# Fitting a nanobody to a Flavobacterium sorting domain

A lysine stands out on the target, a T9SS type A sorting domain-containing protein from Flavobacterium sp. It carries a positive charge on a strand flanked by hydrophobic and aromatic side chains, and the starting nanobody runs its CDR3 loop alongside it.

Target sequence: SFTIDTKSNGSEYSLSIYNIDGKFITSKFEKTTDNLLQVNMEQYAEGIYFVVLFDKTNSKYNYLKIIKK

Starting nanobody: EVQLVESGGGLVQPGGSLRLSCAASGVTFDDSISGWFRQAPGKGREFVATHVRSGGSVRTNYADSVKGRFTISRDNAGNSVYLQMNSLRAEDTAVYYCLFDPDPGPTEPISWLYWGQGTQVTVSS

A model of the two together, with the target as the first chain:
Amino acid sequence: SFTIDTKSNGSEYSLSIYNIDGKFITSKFEKTTDNLLQVNMEQYAEGIYFVVLFDKTNSKYNYLKIIKK
Amino acid sequence: EVQLVESGGGLVQPGGSLRLSCAASGVTFDDSISGWFRQAPGKGREFVATHVRSGGSVRTNYADSVKGRFTISRDNAGNSVYLQMNSLRAEDTAVYYCLFDPDPGPTEPISWLYWGQGTQVTVSS
């Protein structure tokens, strides 16, 4: 699992995760605290993934890279 | 500070072509990951293309919907990334965003990417 620290308190988020080949992987996550999102990546191959993170409260996009070893 | 500026968008008829540019400042594109995402009206942002340079090797990847029509590239100096869009269709209408990661290696398991303000592409007859 990976934990994303959004560094914002209480915002509502959605996300989409893509692999390096550009294929959609998942939009599932668990909000564990006001600013922490947990994404279970156990079933997916090792590699680089792109995350499109949307802050619904502030209508803002951010992008992350996840490296699964 | 890394800044990315997209340009080259515009209005074009179906079947036409456009070339988008993404100029980077504050960083070089040596070993790096660059990419393009797009957002159509009323939709979320979706993957378009990536350009990965690692150890002198280059790998490019495309979304199925653009494969064979779009080509991602970068200049030899490494400061700009391009997206050549041919045979454009109405469904390609979107704001296109450039993304950049200066560290393609596995130094941190999660890192935030740099991205630009976007450039509008409109395909309409």
């Amino acid at each position: 699992s990976f934990t994303i620290d959004t560094k914002s308190n209480g915002s509502e988020y959605s996300l989409s995760i893509y692999n390096i080949d550009g294929k959609f992987i998942t939009s599932k996550f668990e909000k564990t605290t006001d600013n922490l999102l947990q994404v279970n990546m156990e079933q997916y191959a090792e590699g680089i993934y792109f995350v499109v993170l949307f802050d619904k409260t502030n209508s803002k996009y951010n992008y992350l890279k996840i490296i699964k070893k | 500070e890394v800044q990315l500026v997209e340009s080259g968008g515009g209005l074009v008829q179906p079947g036409g072509s456009l070339r988008l540019s993404c100029a980077a400042s504050g960083v070089t594109f040596d070993d790096s990951i660059s990419g393009w995402f797009r957002q159509a009206p009323g939709k979320g942002r979706e993957f378009v293309a990536t350009h990965v340079r690692s150890g002198g090797s280059v790998r490019t990847n495309y979304a199925d919907s653009v494969k064979g029509r779009f080509t991602i590239s970068r200049d030899n100096a490494g400061n700009s990334v391009y997206l050549q869009m041919n045979s454009l269709r109405a469904e390609d209408t979107a704001v296109y965003y450039c993304l950049f990661d200066p560290d393609p290696g596995p130094t941190e398991p999660i890192s935030w990417l740099y991205w630009g303000q976007g450039t509008q592409v409109t395909v309409s007859s």

Every structure and binding effect described here is computed, and none is measured in a laboratory. Residues are numbered sequentially along each chain, not by an antibody scheme.

That lysine is the target's Lys65. The binder's CDR3 forms backbone hydrogen bonds with it and with nearby Tyr63 and Ile67, while CDR1, CDR2 and the framework cover the adjoining surface. Each mutant is compared with the parent sequence, meaning the best design so far. Mutations are always in the binder.

## 1. Positions 112 and 113

The first mutant has methionine in place of Trp112 and isoleucine in place of Leu113. The tryptophan lies against the target's Ile4, Thr6, Leu53, Asn62 and Leu64. The leucine touches Phe50, Tyr63, Leu64 and Lys65 and pairs its backbone with Tyr63.

After these mutations, the predicted affinity is lower. No reliable bound arrangement emerges. Losing the broad indole ring may matter, but the two effects cannot be separated here.

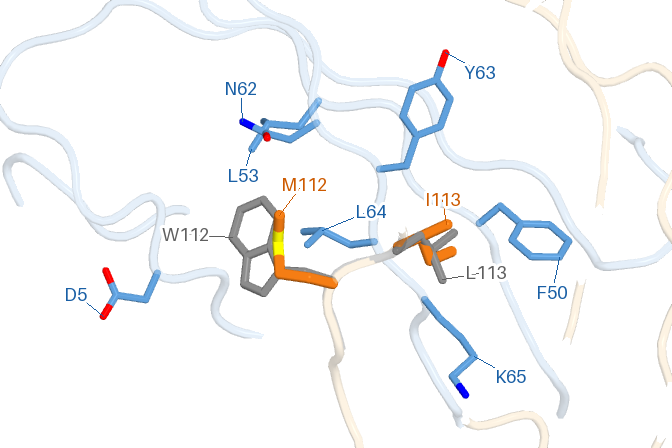
Met112 and Ile113 near the target's Leu53, Tyr63 and Leu64, with old side chains gray, new ones orange and target residues blue. In every panel, a dashed line is a polar contact in that particular model; only those that persist from model to model count as bonds in the text.

## 2. Position 106

Next comes leucine in place of Pro106, a CDR3 residue resting on the target's Ile67 and Lys69.

Under this variant, the modelled interaction is strongly favoured, and it becomes the parent sequence. Leu106 only grazes Lys65 and Ile67. Elsewhere, the binder's Asp103 gains a salt bridge to Lys65, Ile33 reaches that lysine and Phe47 reaches the target's Phe50, although Thr50 loses its hydrogen bond to the target's Ile20. Removing the rigid proline may let the loop settle better.

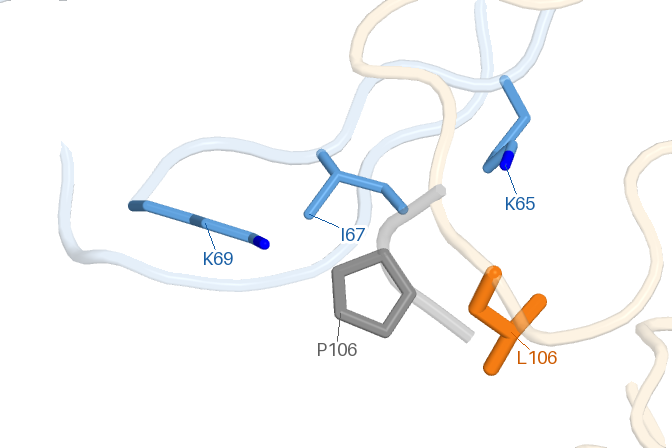
Leucine in place of Pro106, with the target's Lys65, Ile67 and Lys69.

## 3. Positions 106 and 110

This mutant puts tryptophan in place of Leu106, with its light contacts, and histidine in place of Ile110, which sits against the target's Phe2.

The pair seems to hurt predicted binding badly. Trp106 lies on the target's Ile48 and Ile67, and His110 turns to Leu64 and Ile66. The binder's Ile33 loses Ile48, and salt bridges from its Asp64 and Asp103 to the target's Lys23 and Lys65 disappear. The new contacts may come at the expense of existing ones.

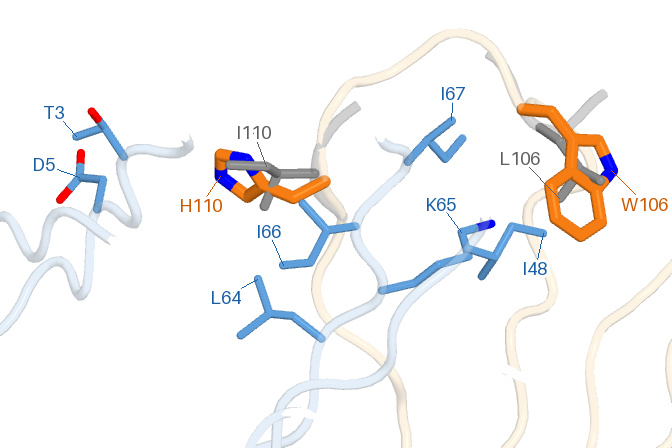
Trp106 and His110 with the target's Ile48, Leu64, Ile66 and Ile67.

## 4. Position 50

In CDR2, tyrosine goes in place of Thr50, which touches the target's Phe50.

This likely makes the nanobody a much looser binder than the parent sequence. Tyr50 keeps that contact, and Asp103 gains a hydrogen bond to the backbone region at Lys65. However, the binder's Ile33, Phe47 and Asn61 lose contact with the target's Ile48, Phe50 and Ile20, respectively, suggesting that the ring crowds its neighbours.

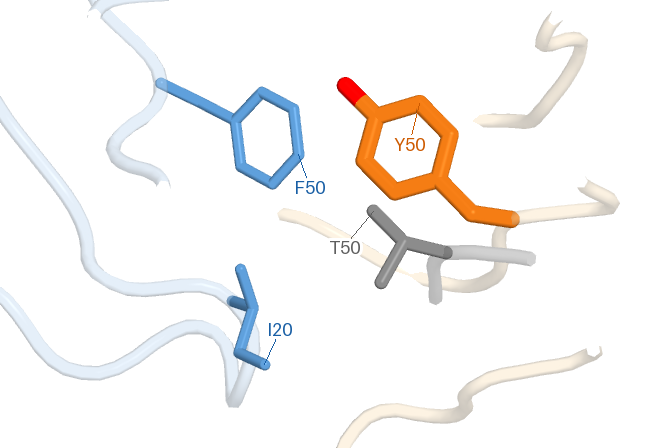
Tyrosine in place of Thr50, beside the target's Ile20 and Phe50.

## 5. Position 52

Also in CDR2, isoleucine goes in place of Val52, which rests on the target's Ile20.

After this mutation, the computed affinity is lower. Ile52 still meets Ile20, but the binder's Ile33 leaves Ile48, and Lys65 loses its packing with Asp101 and a hydrogen bond from Ser111. The extra carbon finds no new partner and may nudge the binder in this setting.

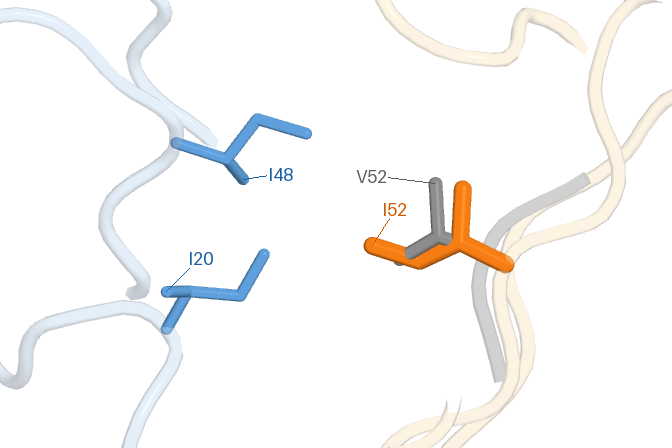
Isoleucine in place of Val52, with the target's Ile20 and Ile48.

## 6. Positions 106, 110 and 113

Here methionine is in place of Leu106, leucine in place of Ile110 and asparagine in place of Leu113. The old residues respectively brush the target's Lys65 and Ile67, touch Phe2, and lie along Tyr63 and Leu64.

Under this variant, the predicted interaction is strongly disfavoured, and the complex cannot be modelled with confidence. A polar asparagine plausibly suits the hydrophobic surroundings poorly, though any of the mutations could contribute.

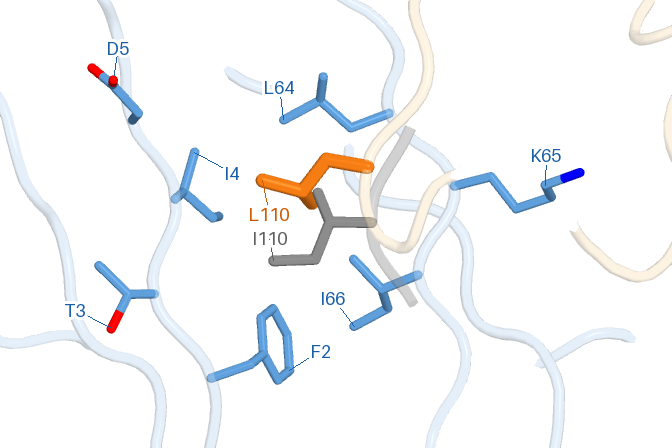
Leucine in place of Ile110, near the target's Phe2, Ile4 and Leu64.

## 7. Positions 108 and 111

This CDR3 mutant has leucine in place of Glu108 and threonine in place of Ser111. Both old residues hydrogen-bond to the target's Lys65, the serine through backbone pairing and an additional bond.

Together they seem to help predicted binding, and both are carried forward. Leu108 just brushes the target's Ile67, Thr111 keeps only the backbone pairing, and the binder's Ile33 loses Lys65. These contacts do not explain the gain. Threonine's preference for extended strands might help, but neither mutation is tested alone.

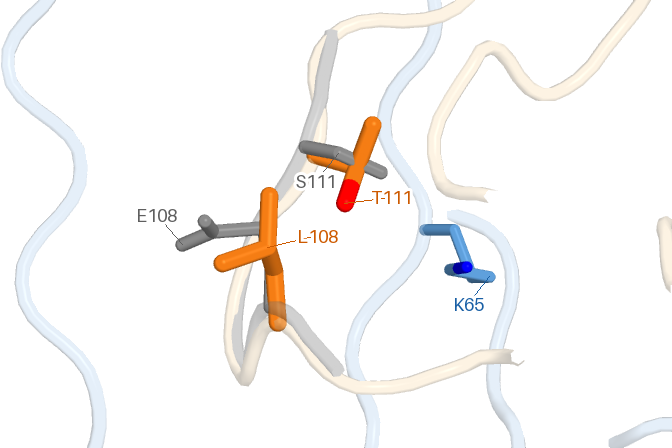
Leu108 and Thr111 with the target's Lys65.

## 8. Position 109

Now serine goes in place of Pro109, whose backbone hydrogen-bonds to that of the target's Ile67.

The mutation likely makes for a looser binder. Ser109 retains the bond, so the contacts offer no explanation. Proline may hold this part of the loop in a shape ready for pairing.

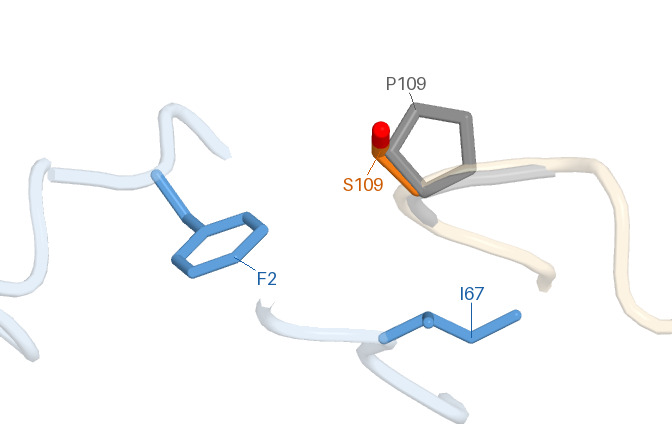
Serine in place of Pro109, with the target's Phe2 and Ile67.

## 9. Positions 101 and 112

This mutant combines glutamate in place of Asp101, a salt-bridge partner of the target's Lys65, with methionine in place of Trp112, which spans the patch around Ile4, Leu53 and Leu64.

After these mutations, the predicted affinity is far lower. As with the earlier Met112 mutant, no dependable complex is found. That casts suspicion on losing the tryptophan, although the longer glutamate could also misplace its charge.

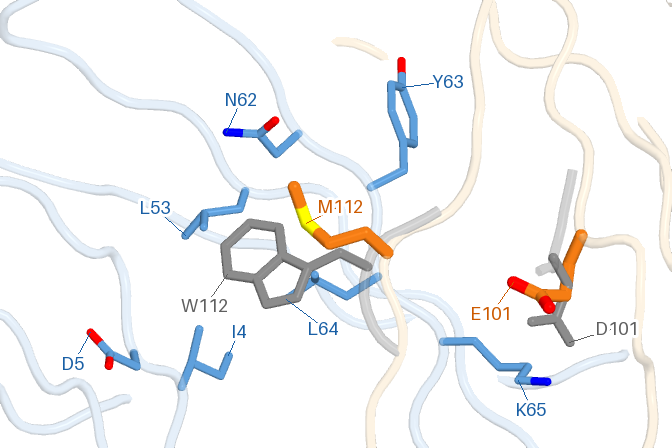
Glu101 and Met112 with the target's Ile4, Leu53, Leu64 and Lys65.

## 10. Positions 50, 111 and 113

Lysine goes in place of Thr50, arginine in place of Thr111 and phenylalanine in place of Leu113. On the target, the old residues respectively touch Phe50, pair with the Lys65 backbone, and cover Phe50 and Tyr63 through Lys65.

Under this variant, the computed interaction is heavily disfavoured, with no trustworthy placement of the binder. All three side chains grow, and two add positive charge near a hydrophobic face bearing a lysine, so crowding and repulsion are both plausible.

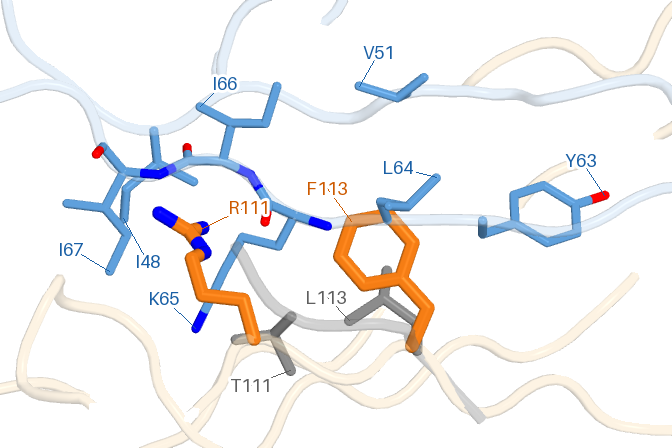
Arg111 and Phe113 laid onto the parent sequence's pose, near the target's Tyr63, Leu64 and Lys65.

## 11. Position 101

Asparagine goes in place of Asp101, which packs against the target's Lys65 and forms a salt bridge with it.

This seems to hurt predicted binding severely. Asn101 still touches the lysine, but the salt bridge is gone. The binder's Ile33 gains contact with Lys65, and Trp112 loses the target's Thr6. Because asparagine is nearly the same shape as aspartate, the missing charge is the likely cause.

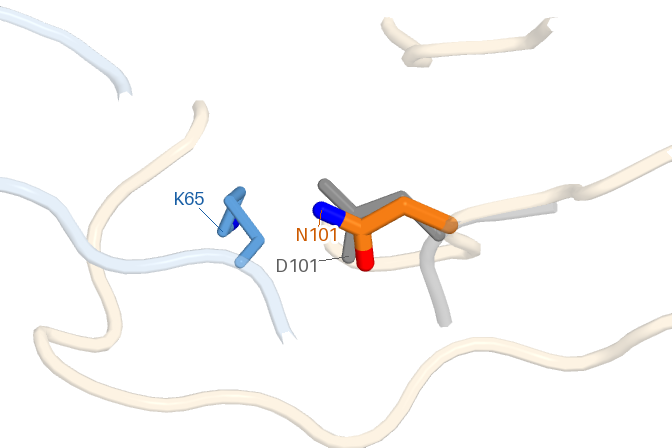
Asparagine in place of Asp101, beside the target's Lys65.

## 12. Position 111

Next is isoleucine in place of Thr111, the backbone partner of the target's Lys65.

The mutation likely yields a much looser binder. Ile111 keeps the pairing and adds packing against the lysine, so no lost contact accounts for the drop. A small hydroxyl-bearing side chain may suit the charged neighbour better than a hydrocarbon does.

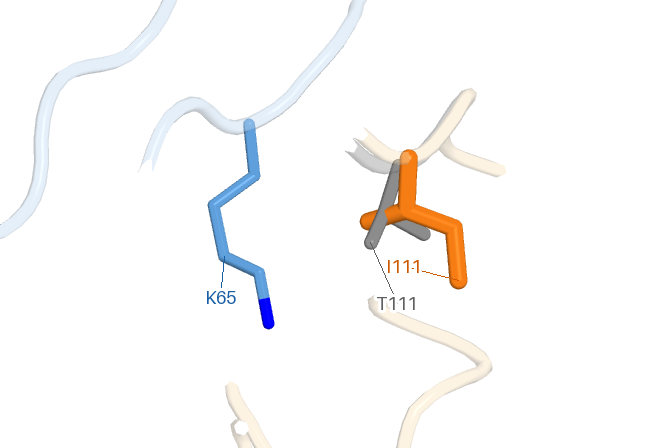
Isoleucine in place of Thr111, beside the target's Lys65.

## 13. Position 113

This mutant has only isoleucine in place of Leu113, which touches the target's Phe50, Tyr63, Leu64 and Lys65.

After this mutation, the modelled affinity is lower. Ile113 keeps all those partners and the backbone bond to Tyr63. The difference may lie in finer shape, since isoleucine branches closer to the backbone.

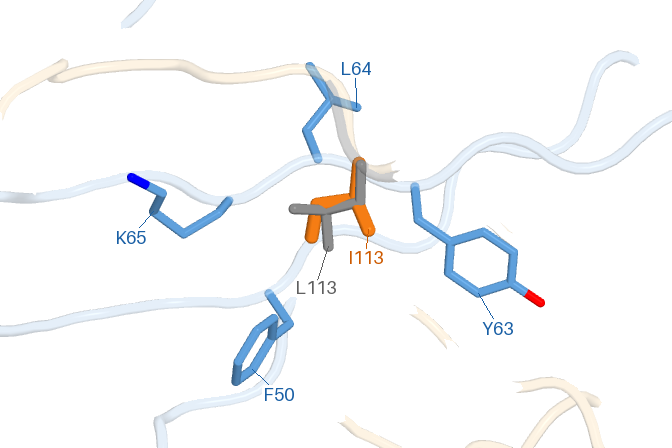
Isoleucine in place of Leu113, with the target's Phe50, Tyr63, Leu64 and Lys65.

## 14. Positions 111 and 113

Valine in place of Thr111 joins isoleucine in place of Leu113. The old residues pair with the backbone at the target's Lys65 and Tyr63, respectively.

Under this variant, the predicted interaction is strongly disfavoured. Existing contacts persist, and Val111 adds packing on Lys65. The drop exceeds that for Ile113 alone, and valine is about threonine's size, which points to a cost for losing the hydroxyl.

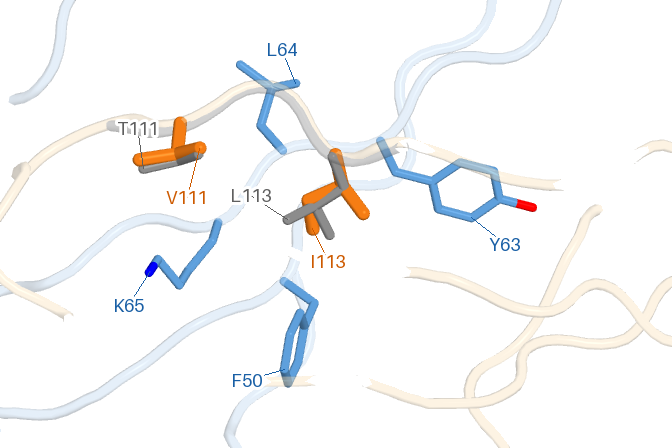
Val111 and Ile113 with the target's Phe50, Tyr63 and Lys65.

## 15. Positions 110, 111 and 113

Here leucine is in place of Ile110, valine in place of Thr111 and phenylalanine in place of Leu113. The old residues meet the target at Phe2, at Lys65, and around Phe50 and Tyr63, respectively.

The combination seems to hurt predicted binding greatly. Leu110 trades Phe2 for Ile4 and Leu64, Val111 again presses on Lys65, and Phe113 keeps the leucine's partners. The result fits a dislike of hydrocarbon at 111, without singling it out.

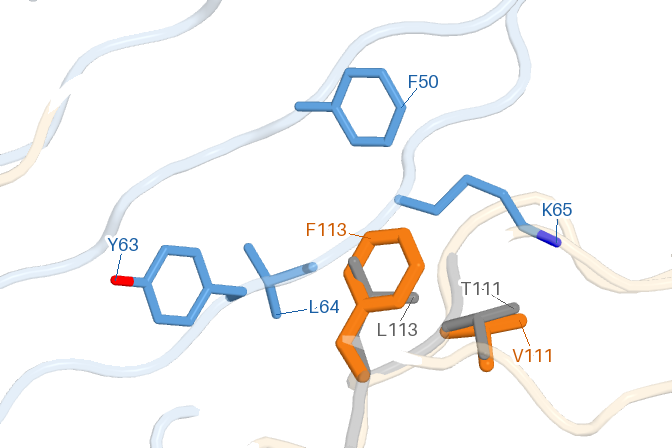
Val111 and Phe113 with the target's Phe50, Leu64 and Lys65.

## 16. Positions 106, 110 and 112

Tyrosine goes in place of Leu106, leucine in place of Ile110 and lysine in place of Trp112. On the target, the old residues respectively skim Ile48, Lys65 and Ile67, touch Phe2, and cover the patch around Ile4 and Leu53.

These mutations likely make a far looser binder. Tyr106 rests on Ile48, Leu110 shifts to Ile4 and Leu64, and Lys112 makes only glancing contact with Asn62, Tyr63 and Leu64. A slender, charged chain is probably a poor substitute for the indole, though the other mutations may share the cost.

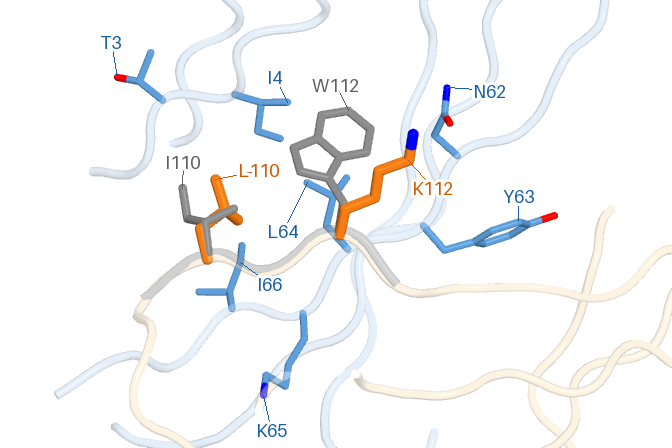
Leu110 and Lys112 with the target's Ile4, Asn62, Tyr63 and Leu64.

## 17. Positions 99 and 111

This mutant has methionine in place of Leu99, which lies against the target's Tyr63, and valine in place of Thr111, the partner of Lys65.

After these mutations, the computed affinity is much lower. Met99 moves to the target's Phe50, and Val111 packs on Lys65. The binder's Phe37 and Asn61 lose the target's Tyr18 and Asp21, respectively. Either disturbed packing or the missing hydroxyl could be responsible.

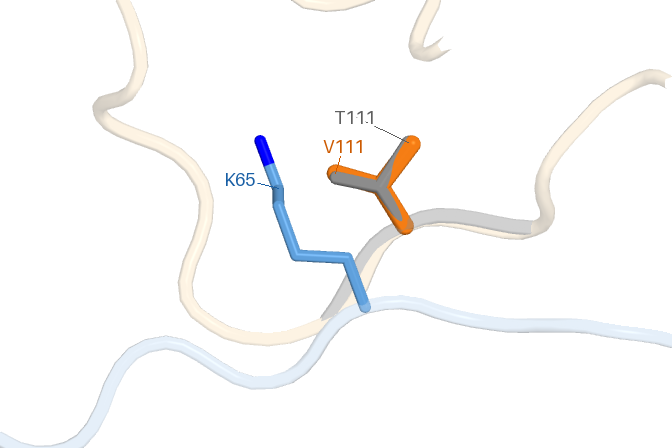
Valine in place of Thr111, beside the target's Lys65.

## 18. Positions 34, 52 and 104

This mutant puts alanine in place of Ser34 in CDR1, isoleucine in place of Val52 and lysine in place of Pro104 in CDR3. Only the valine touches the target consistently, at Ile20.

Under this variant, the predicted interaction is favoured, and all three mutations are kept. Ile52 stays on Ile20, while Ala34 and Lys104 make no lasting contact. The binder's Ile33 regains Lys65, Asp101 stops packing on that lysine but keeps its salt bridge, and Leu113 leaves the target's Phe50.

The contacts do not explain the gain. Ile52 alone lowers predicted affinity in an earlier parent sequence, so its effect may depend on context, or the other mutations may outweigh it by adjusting loop shape.

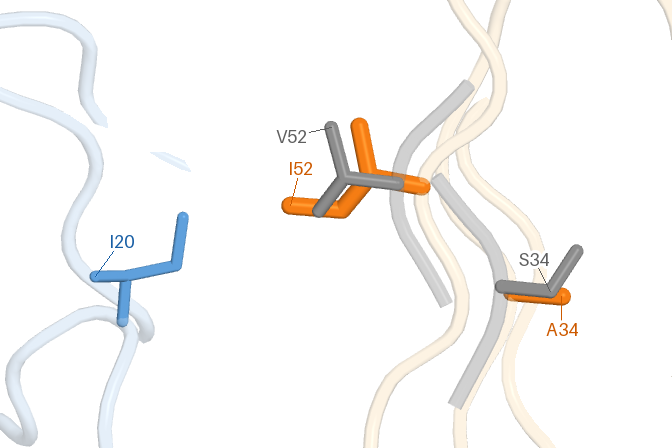
Ala34 and Ile52 with the target's Ile20.

## What the predictions favour

Mutant 18 is the best design overall, with a confidently modelled interface and far stronger predicted binding than the start. It carries Ala34, Ile52, Lys104, Leu106, Leu108 and Thr111.

Final nanobody: EVQLVESGGGLVQPGGSLRLSCAASGVTFDDSIAGWFRQAPGKGREFVATHIRSGGSVRTNYADSVKGRFTISRDNAGNSVYLQMNSLRAEDTAVYYCLFDPDKGLTLPITWLYWGQGTQVTVSS

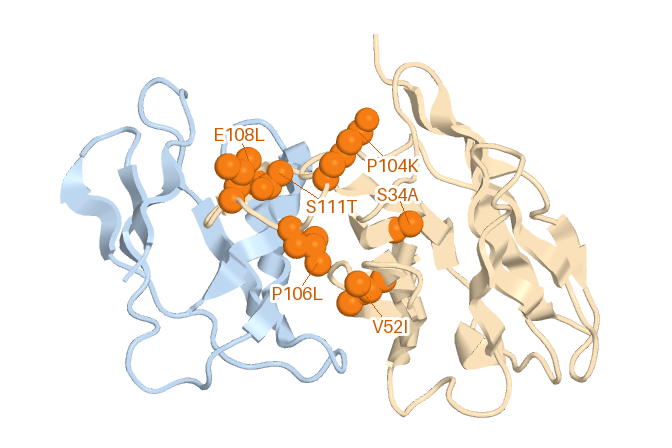
The final complex, with the target pale blue, the binder pale orange and side chains that differ from the start as orange spheres.

The predictions favour a CDR3 that pairs its backbone with the target's Ile67, Lys65 and Tyr63, through binder positions 109, 111 and 113. Proline suits 109, a small hydroxyl-bearing residue suits 111, and leucine suits 113. The binder's Asp101 and Asp103 supply negative charge for Lys65, Trp112 covers the patch around Ile4, Leu53 and Leu64, and Ile110 meets Phe2. Leucine is preferred to proline at 106, apparently for indirect reasons.

Beside that strand, the binder's Ile33, Phe37, Phe47 and Leu99 cover the target's Tyr18, Ile48, Phe50 and Tyr63, while Gln39 and Arg45 hydrogen-bond to its Tyr61 and Tyr63. Of these, only Leu99 is ever mutated.

The clearest things to avoid are neutralising Asp101, placing a bulky ring at binder position 50 and making 111 purely hydrophobic. Replacing Trp112 or putting an aromatic residue at 106 also fares poorly, though only in combinations. On this target, an added contact often comes with weaker predicted binding, so the models favour preserving charge pairing and fit over adding bulk.